Mutating a minibinder against a fungal-type protein kinase domain-containing protein

The starting design is a helical minibinder of 63 residues. Its second and third helices, and the loop joining them, lie against a mostly helical surface of the target, a fungal-type protein kinase domain-containing protein. All structures here are predicted, and the verdicts on binding are computed from them rather than measured.

Target sequence: MDEKYVLDWLIKVINQLSQFAEDHDLTRTPARRRLAQPAQPIAGSIAKRKLDVGFVDNPDSTPDKKYKWSEILVPGKLKNDRKYDIPSGARLDLARYAREVFSAQDDRRFVLGFTLCGPILRVWEFDRCGGIASDGININKDGLRFISVMLGFLFMDRS

Starting binder sequence: MFEKIKKEIYDYLEENNASEKQKKFAEEKIKILKTAGEGPEEEKNSLQKGLGELFYKWIKKIN

This is the structural model for those sequences.
Amino acid sequence: MDEKYVLDWLIKVINQLSQFAEDHDLTRTPARRRLAQPAQPIAGSIAKRKLDVGFVDNPDSTPDKKYKWSEILVPGKLKNDRKYDIPSGARLDLARYAREVFSAQDDRRFVLGFTLCGPILRVWEFDRCGGIASDGININKDGLRFISVMLGFLFMDRS
Amino acid sequence: MFEKIKKEIYDYLEENNASEKQKKFAEEKIKILKTAGEGPEEEKNSLQKGLGELFYKWIKKIN
């Protein structure tokens, strides 16, 4: 199974759901959101960090746009195997992404993020002192919970 | 097979004088279900089940 193929497929479904919700006035926020796979390192920081995937709060974005940390709402980290779903694995990279978001968005009180390690989805909530994780969700067994989490990121209040 | 199911849904909507809102809902649902069906076997089964439950909830909010 090609992991890039799976990611591209999931992004397409989630963004179609976002458009659906907008078309039918189901969204609770004025900002339109999309799940993006940035092609280039994220701007607005001295560190040249590449973000695997993230929810962005900028409806004018194009697929090839170079994103800034000020535009990243929910960073995501992907790993190809569930064995990386440990504190010293994907969490470290996600925490670094959260720090970048805090530095670029001084009005954020917390940053939500997610890790997807093989089929295991986990949601993280970071504040300036640390982070907490949800229980793991196996997206091959619980598609509704996966969708619910993604829609949560799409519909949540920014502030 | 998907195209046949799609046509049956559209024919039903036309026969029952569906509103423009109902037709748009059905069109977007069909589009998303098609995209979900293009995915790998294990992942798509779980996702399609979840989407079905989601659309059931969403149709209640629209009408």

Binder helix 2 runs along target W9, V13, Q16, F20 and H24, and the loop after it sits by target M1, Y5 and W9. Helix 3 turns L47, L51, L54, F55 and W58 toward a nonpolar patch that includes target L17, F20, I147 and L151. All mutations are in the binder, and each variant is built from the best design so far and compared with it.

1. How would L51S change the binder's engagement with the target? Result: It greatly weakens predicted engagement. Binder L51 rests against target L17 and I147, and with serine there the binder has no reliable modelled position. A small polar side chain probably leaves a gap between these hydrophobic residues. Leucine stays.

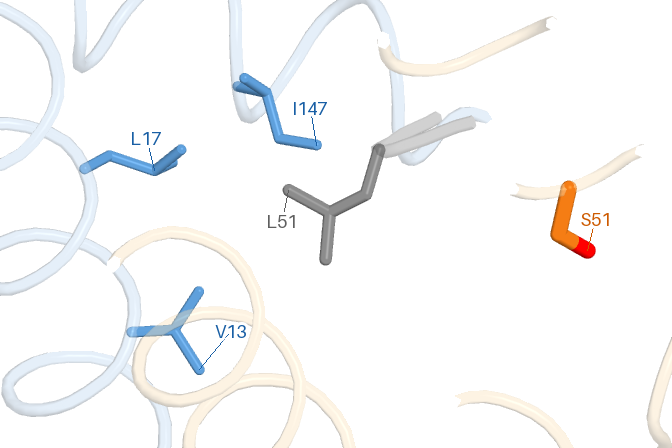
L51S is overlaid on the earlier pose near target V13, L17 and I147, with the old side chain gray, the new one orange and target residues blue. Throughout, dashed lines are the polar contacts of just the one model drawn; the text counts only contacts that most of the models share.

2. Does L47K strengthen binding to the target? Result: No, predicted binding gets far weaker. Binder L47 nestles among target W9, V13, F146 and I147, whereas the lysine variant cannot be placed with confidence. Burying a charge in this oily pocket is likely to be costly, and the mutation is dropped.

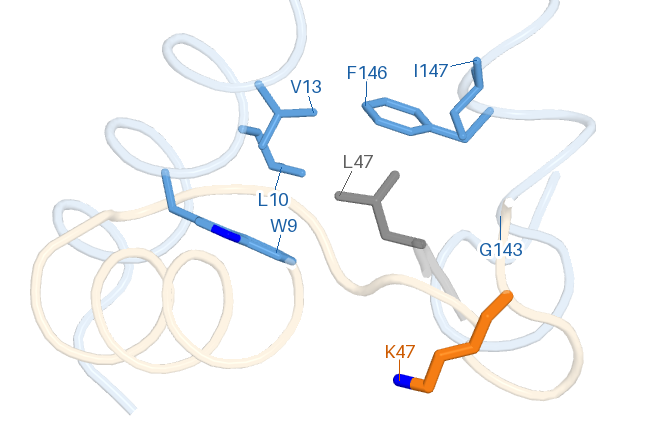
L47K is overlaid on the earlier pose among target W9, L10, V13, G143, F146 and I147.

3. Evaluate E38Q/W58F: better binder, worse binder, or equivalent? Result: A worse binder, by prediction. Beforehand, the backbone of binder E38 hydrogen-bonds to target Y5, and binder W58 spans target L17, F20, L26 and L151. The variant's placement is uncertain, so the effects of removing a charge and shrinking a ring cannot be traced. Neither mutation is kept.

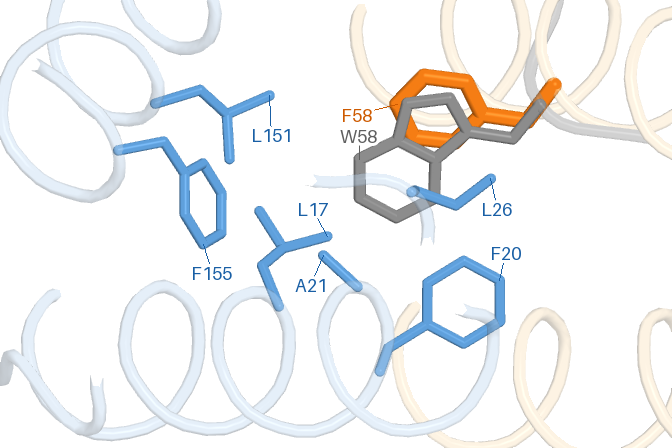
W58F is shown with target L17, F20, A21, L26, L151 and F155.

4. Does S46A/F55V help or hurt? Result: It hurts predicted binding badly. Binder S46 hydrogen-bonds to the backbone of target I139 and G143, while binder F55 covers target L17 and F20. Alanine has no hydroxyl and valine has less reach, so either could explain why no dependable complex emerges. The pair is discarded.

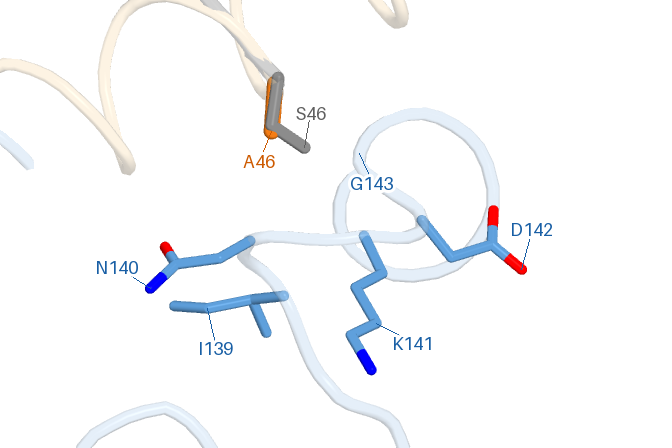
S46A is shown beside target I139, N140, K141, D142 and G143.

5. How would G39A/E53R change engagement? Result: Modelled engagement is much weaker. Binder G39 only grazes target Y5 and W9, and binder E53 leans on target L144. Alanine might strain the loop, or the charge reversal might disturb helix 3, but there is no trustworthy arrangement to inspect. The starting design remains the best so far.

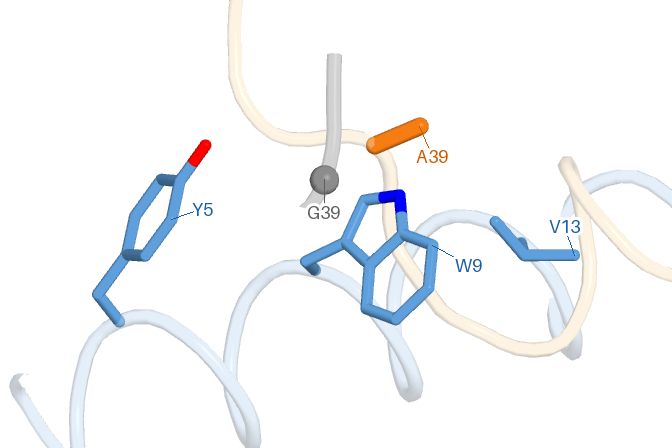
G39A is overlaid on the earlier pose near target Y5, W9 and V13.

6. Does E28Q/F55H strengthen binding? Result: No, predicted binding stays about the same. Binder Q28 keeps the contact with target F20 and the hydrogen bond to target H24 while removing a negative charge near target D23. Binder H55 loses phenylalanine's hold on target L17 and F20. Elsewhere, binder K29 meets target F20 and binder E42 hydrogen-bonds to target N140. Gains and losses may cancel, and the pair is not adopted.

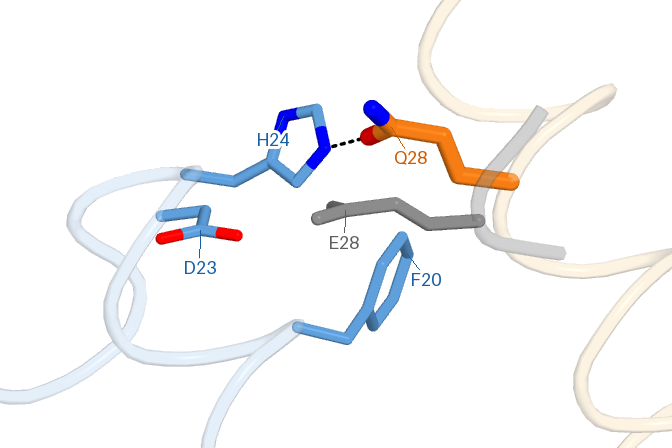
E28Q is shown with target F20, D23 and H24.

7. Is E43P a better binder, a worse one, or equivalent? Result: It is predicted to be better. Binder E43 touches target W9; proline keeps that contact and adds target I139, while binder E42 gains a hydrogen bond to target N140. A nonpolar ring plausibly suits these hydrophobic neighbours better than a carboxylate, and proline is often comfortable in the first turn of a helix, as here in helix 3. E43P is carried forward.

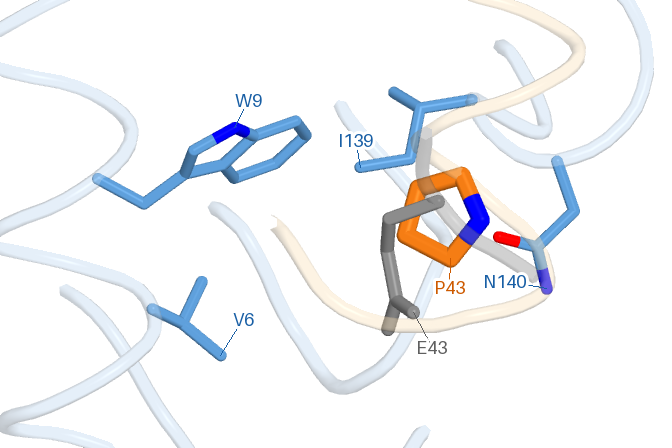
E43P is shown with target V6, W9, I139 and N140.

8. Does A36R/K61R help or hurt? Result: It severely hurts computed binding. Binder A36 makes a backbone hydrogen bond to target W9, and binder K61 lies against target L26. The variant finds no convincing fit. Crowding at position 36 is a reasonable suspicion, since K61R is the milder substitution, but the two are not separated. Both are dropped.

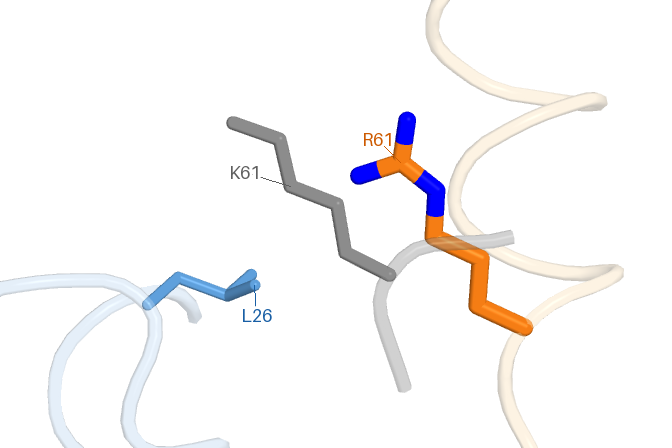
K61R is overlaid on the earlier pose beside target L26.

9. How would K29Y/E42P change engagement? Result: It greatly strengthens predicted engagement. In helix 2, binder K29 hardly reaches target F20, whereas tyrosine settles against it. At the start of helix 3, binder P42 still touches target N140 but gives up glutamate's hydrogen bond, and binder L54 loses target L151. Aromatic packing and a stiffer helix start may outweigh those losses, though neither mutation can take the credit alone. Both join E43P in the best design so far.

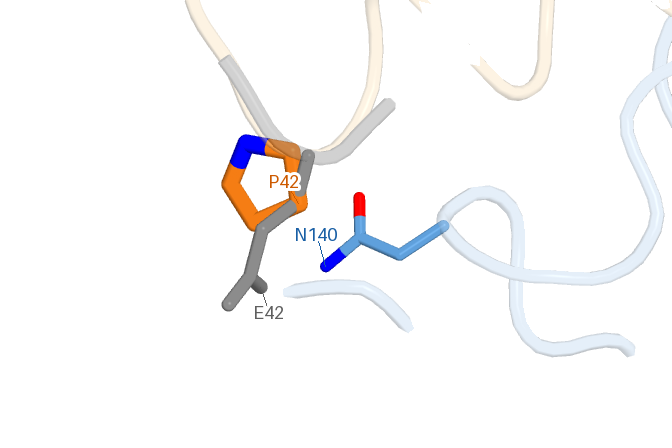
E42P is shown beside target N140.

10. Does G39V/G50V strengthen binding? Result: No, predicted binding gets weaker. Both glycines only skim the target. Binder V39 now meets target W9, and binder V50 meets target I147 and L151. However, binder S46 trades its hydrogen bond to the backbone of target I139 for one to target L144 and leaves target N140, while binder T35 loses its packing against target Q16. The added bulk seems to shift the binder, and both glycines stay.

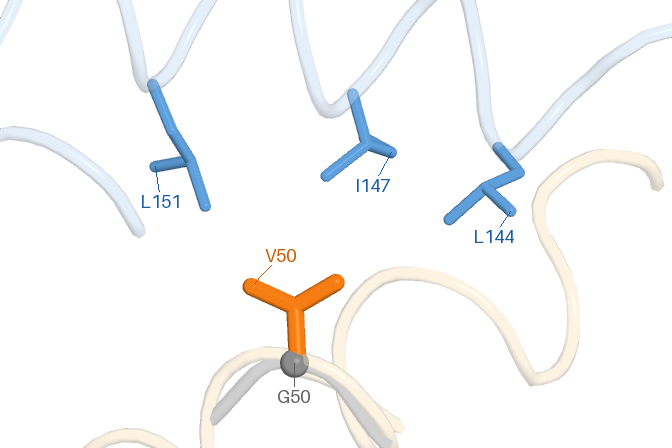
G50V is shown near target L144, I147 and L151, with the earlier binder overlaid on the new pose.

11. Evaluate E28D/E41Q: better, worse, or equivalent? Result: Equivalent in predicted binding. Although shorter, binder D28 still touches target F20 and hydrogen-bonds to target H24. Binder loop residue 41 goes from brushing target M1 to having no lasting contact, so little appears to be at stake there. The pair is not retained.

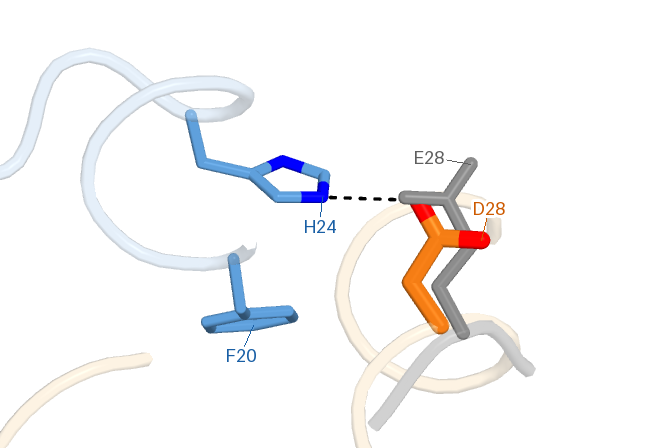
E28D is shown with target F20 and H24.

12. Does L54F help or hurt? Result: Neither, as modelled. Binder L54 contacts target L17, while phenylalanine lies against target L144 and L151 instead. Contacts around the loop also shuffle, and binder T35 loses its backbone hydrogen bond to target W9. This looks like an even trade, and leucine stays.

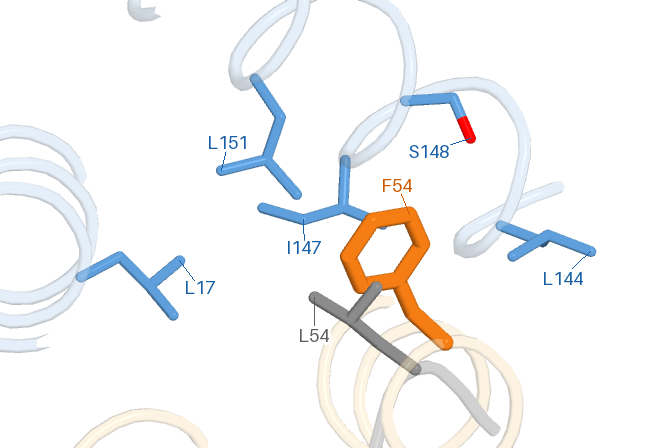
L54F is shown with target L17, L144, I147, S148 and L151.

13. How would P40M/K44R change engagement? Result: It leaves predicted engagement essentially unchanged. Binder P40 touches target M1, Y5 and W9, of which methionine keeps only Y5. Binder R44 lies against target W9, which lysine scarcely reaches in the best design so far. One change may offset the other, and neither is carried forward.

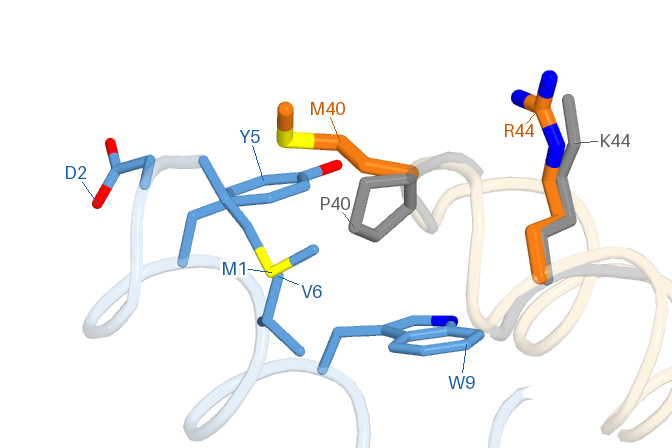
P40M/K44R is shown with target M1, D2, Y5, V6 and W9.

14. Does W58F alone strengthen binding? Result: No, computed binding stays about the same. The smaller ring keeps target L26 and L151 but lets go of target L17, F20 and A21; the contacts do not explain why this costs so little. The decline in variant 3 may therefore reflect E38Q, the pairing, or a less tolerant starting design. Tryptophan stays.

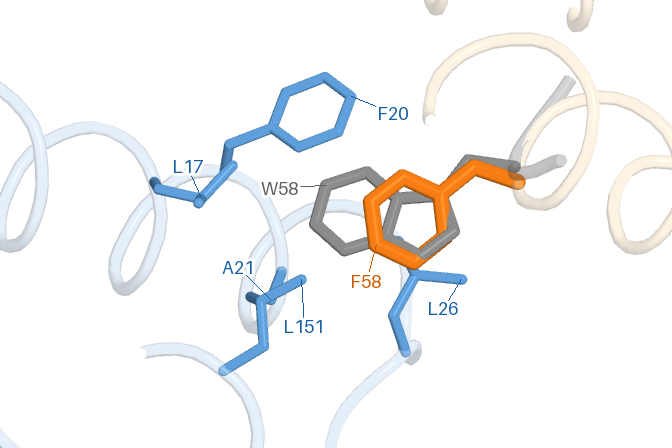
W58F is shown among target L17, F20, A21, L26 and L151.

15. Is Y29W a better binder, a worse one, or equivalent? Result: It is predicted to be equivalent. Tryptophan keeps tyrosine's contact with target F20 and adds target L17, but binder L47 loses target V13 and I147, and binder L54 loses target L17. Either aromatic ring appears to serve here, and tyrosine is kept.

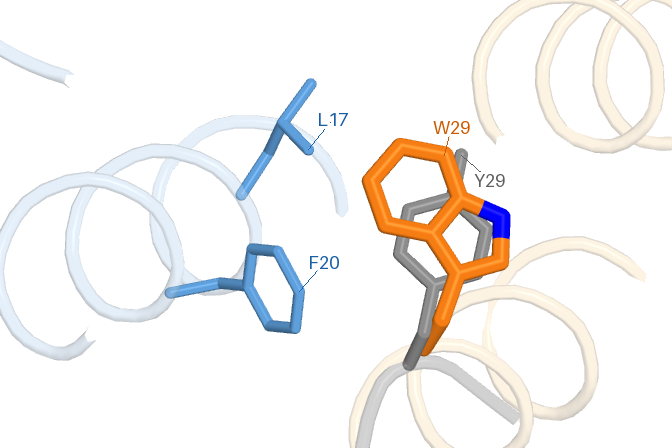
Y29W is shown with target L17 and F20.

16. Does A36F help or hurt? Result: It hurts predicted binding. Phenylalanine reaches target V13 and I147, but the backbone hydrogen bonds from binder positions 35 and 36 to target W9 disappear, as does the bond from binder T35 to target Q16. The large ring probably displaces the end of helix 2, which would also fit the outcome with arginine in variant 8. Alanine stays.

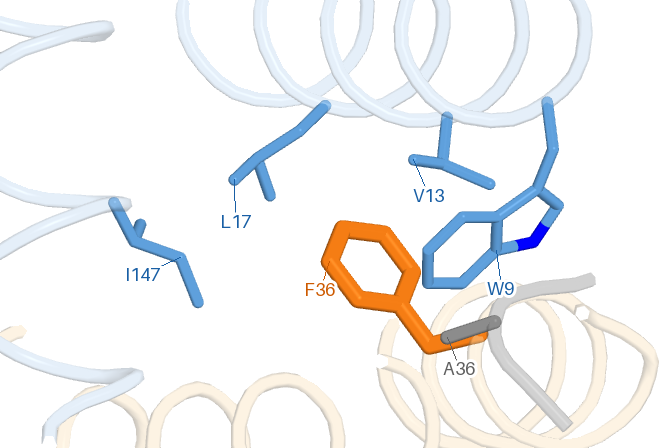
A36F is shown with target W9, V13, L17 and I147.

17. How would E28W/K44Y change engagement? Result: It sharply weakens predicted engagement. Binder W28 still touches target F20 but lacks the hydrogen bond to target H24 that glutamate, glutamine and aspartate all make. Binder Y44 spreads over target V6, W9 and I139, where lysine only brushes W9. Meanwhile, binder P42, P43 and L47 lose target N140, W9 and V13, respectively. The missing bond, crowding by tyrosine, or both may be responsible, and the pair is dropped.

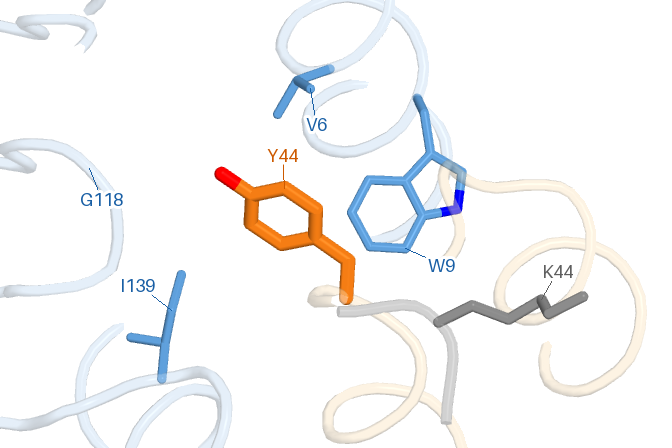
K44Y is shown with target V6, W9, G118 and I139.

The best design overall is variant 9, which carries K29Y/E42P/E43P and is predicted to bind far better than the starting design, with a confidently modelled interface.

Final binder sequence: MFEKIKKEIYDYLEENNASEKQKKFAEEYIKILKTAGEGPEPPKNSLQKGLGELFYKWIKKIN

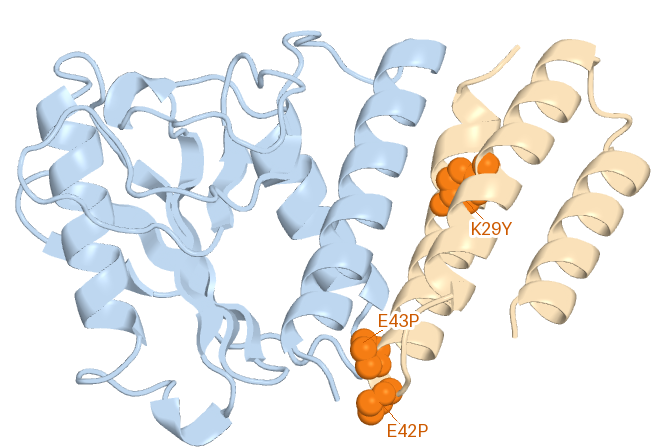
The final complex is shown with the target pale blue, the binder pale orange and the side chains that differ from the start as orange spheres.

Against this target, the predictions favor a hydrophobic face on binder helix 3, with leucines at 47 and 51 covering target W9, V13, L17, F146 and I147. Binder positions 54 and 58 are more forgiving, each accepting phenylalanine in the final design. Proline is favored at binder position 43, beside target W9, as is the combination of proline at 42 with an aromatic residue at 29 facing target F20.

Around that core, the favored designs keep their hydrogen bonds: binder T35 and A36 to target W9, binder S46 to the backbone of target I139 and G143, and a polar side chain at binder position 28 to target H24. The predictions argue against charged or small polar residues in place of the central leucines, bulk at binder position 36, and enlarging binder glycines 39 and 50 together. A larger side chain can make new contacts and still lower predicted binding when existing ones are lost.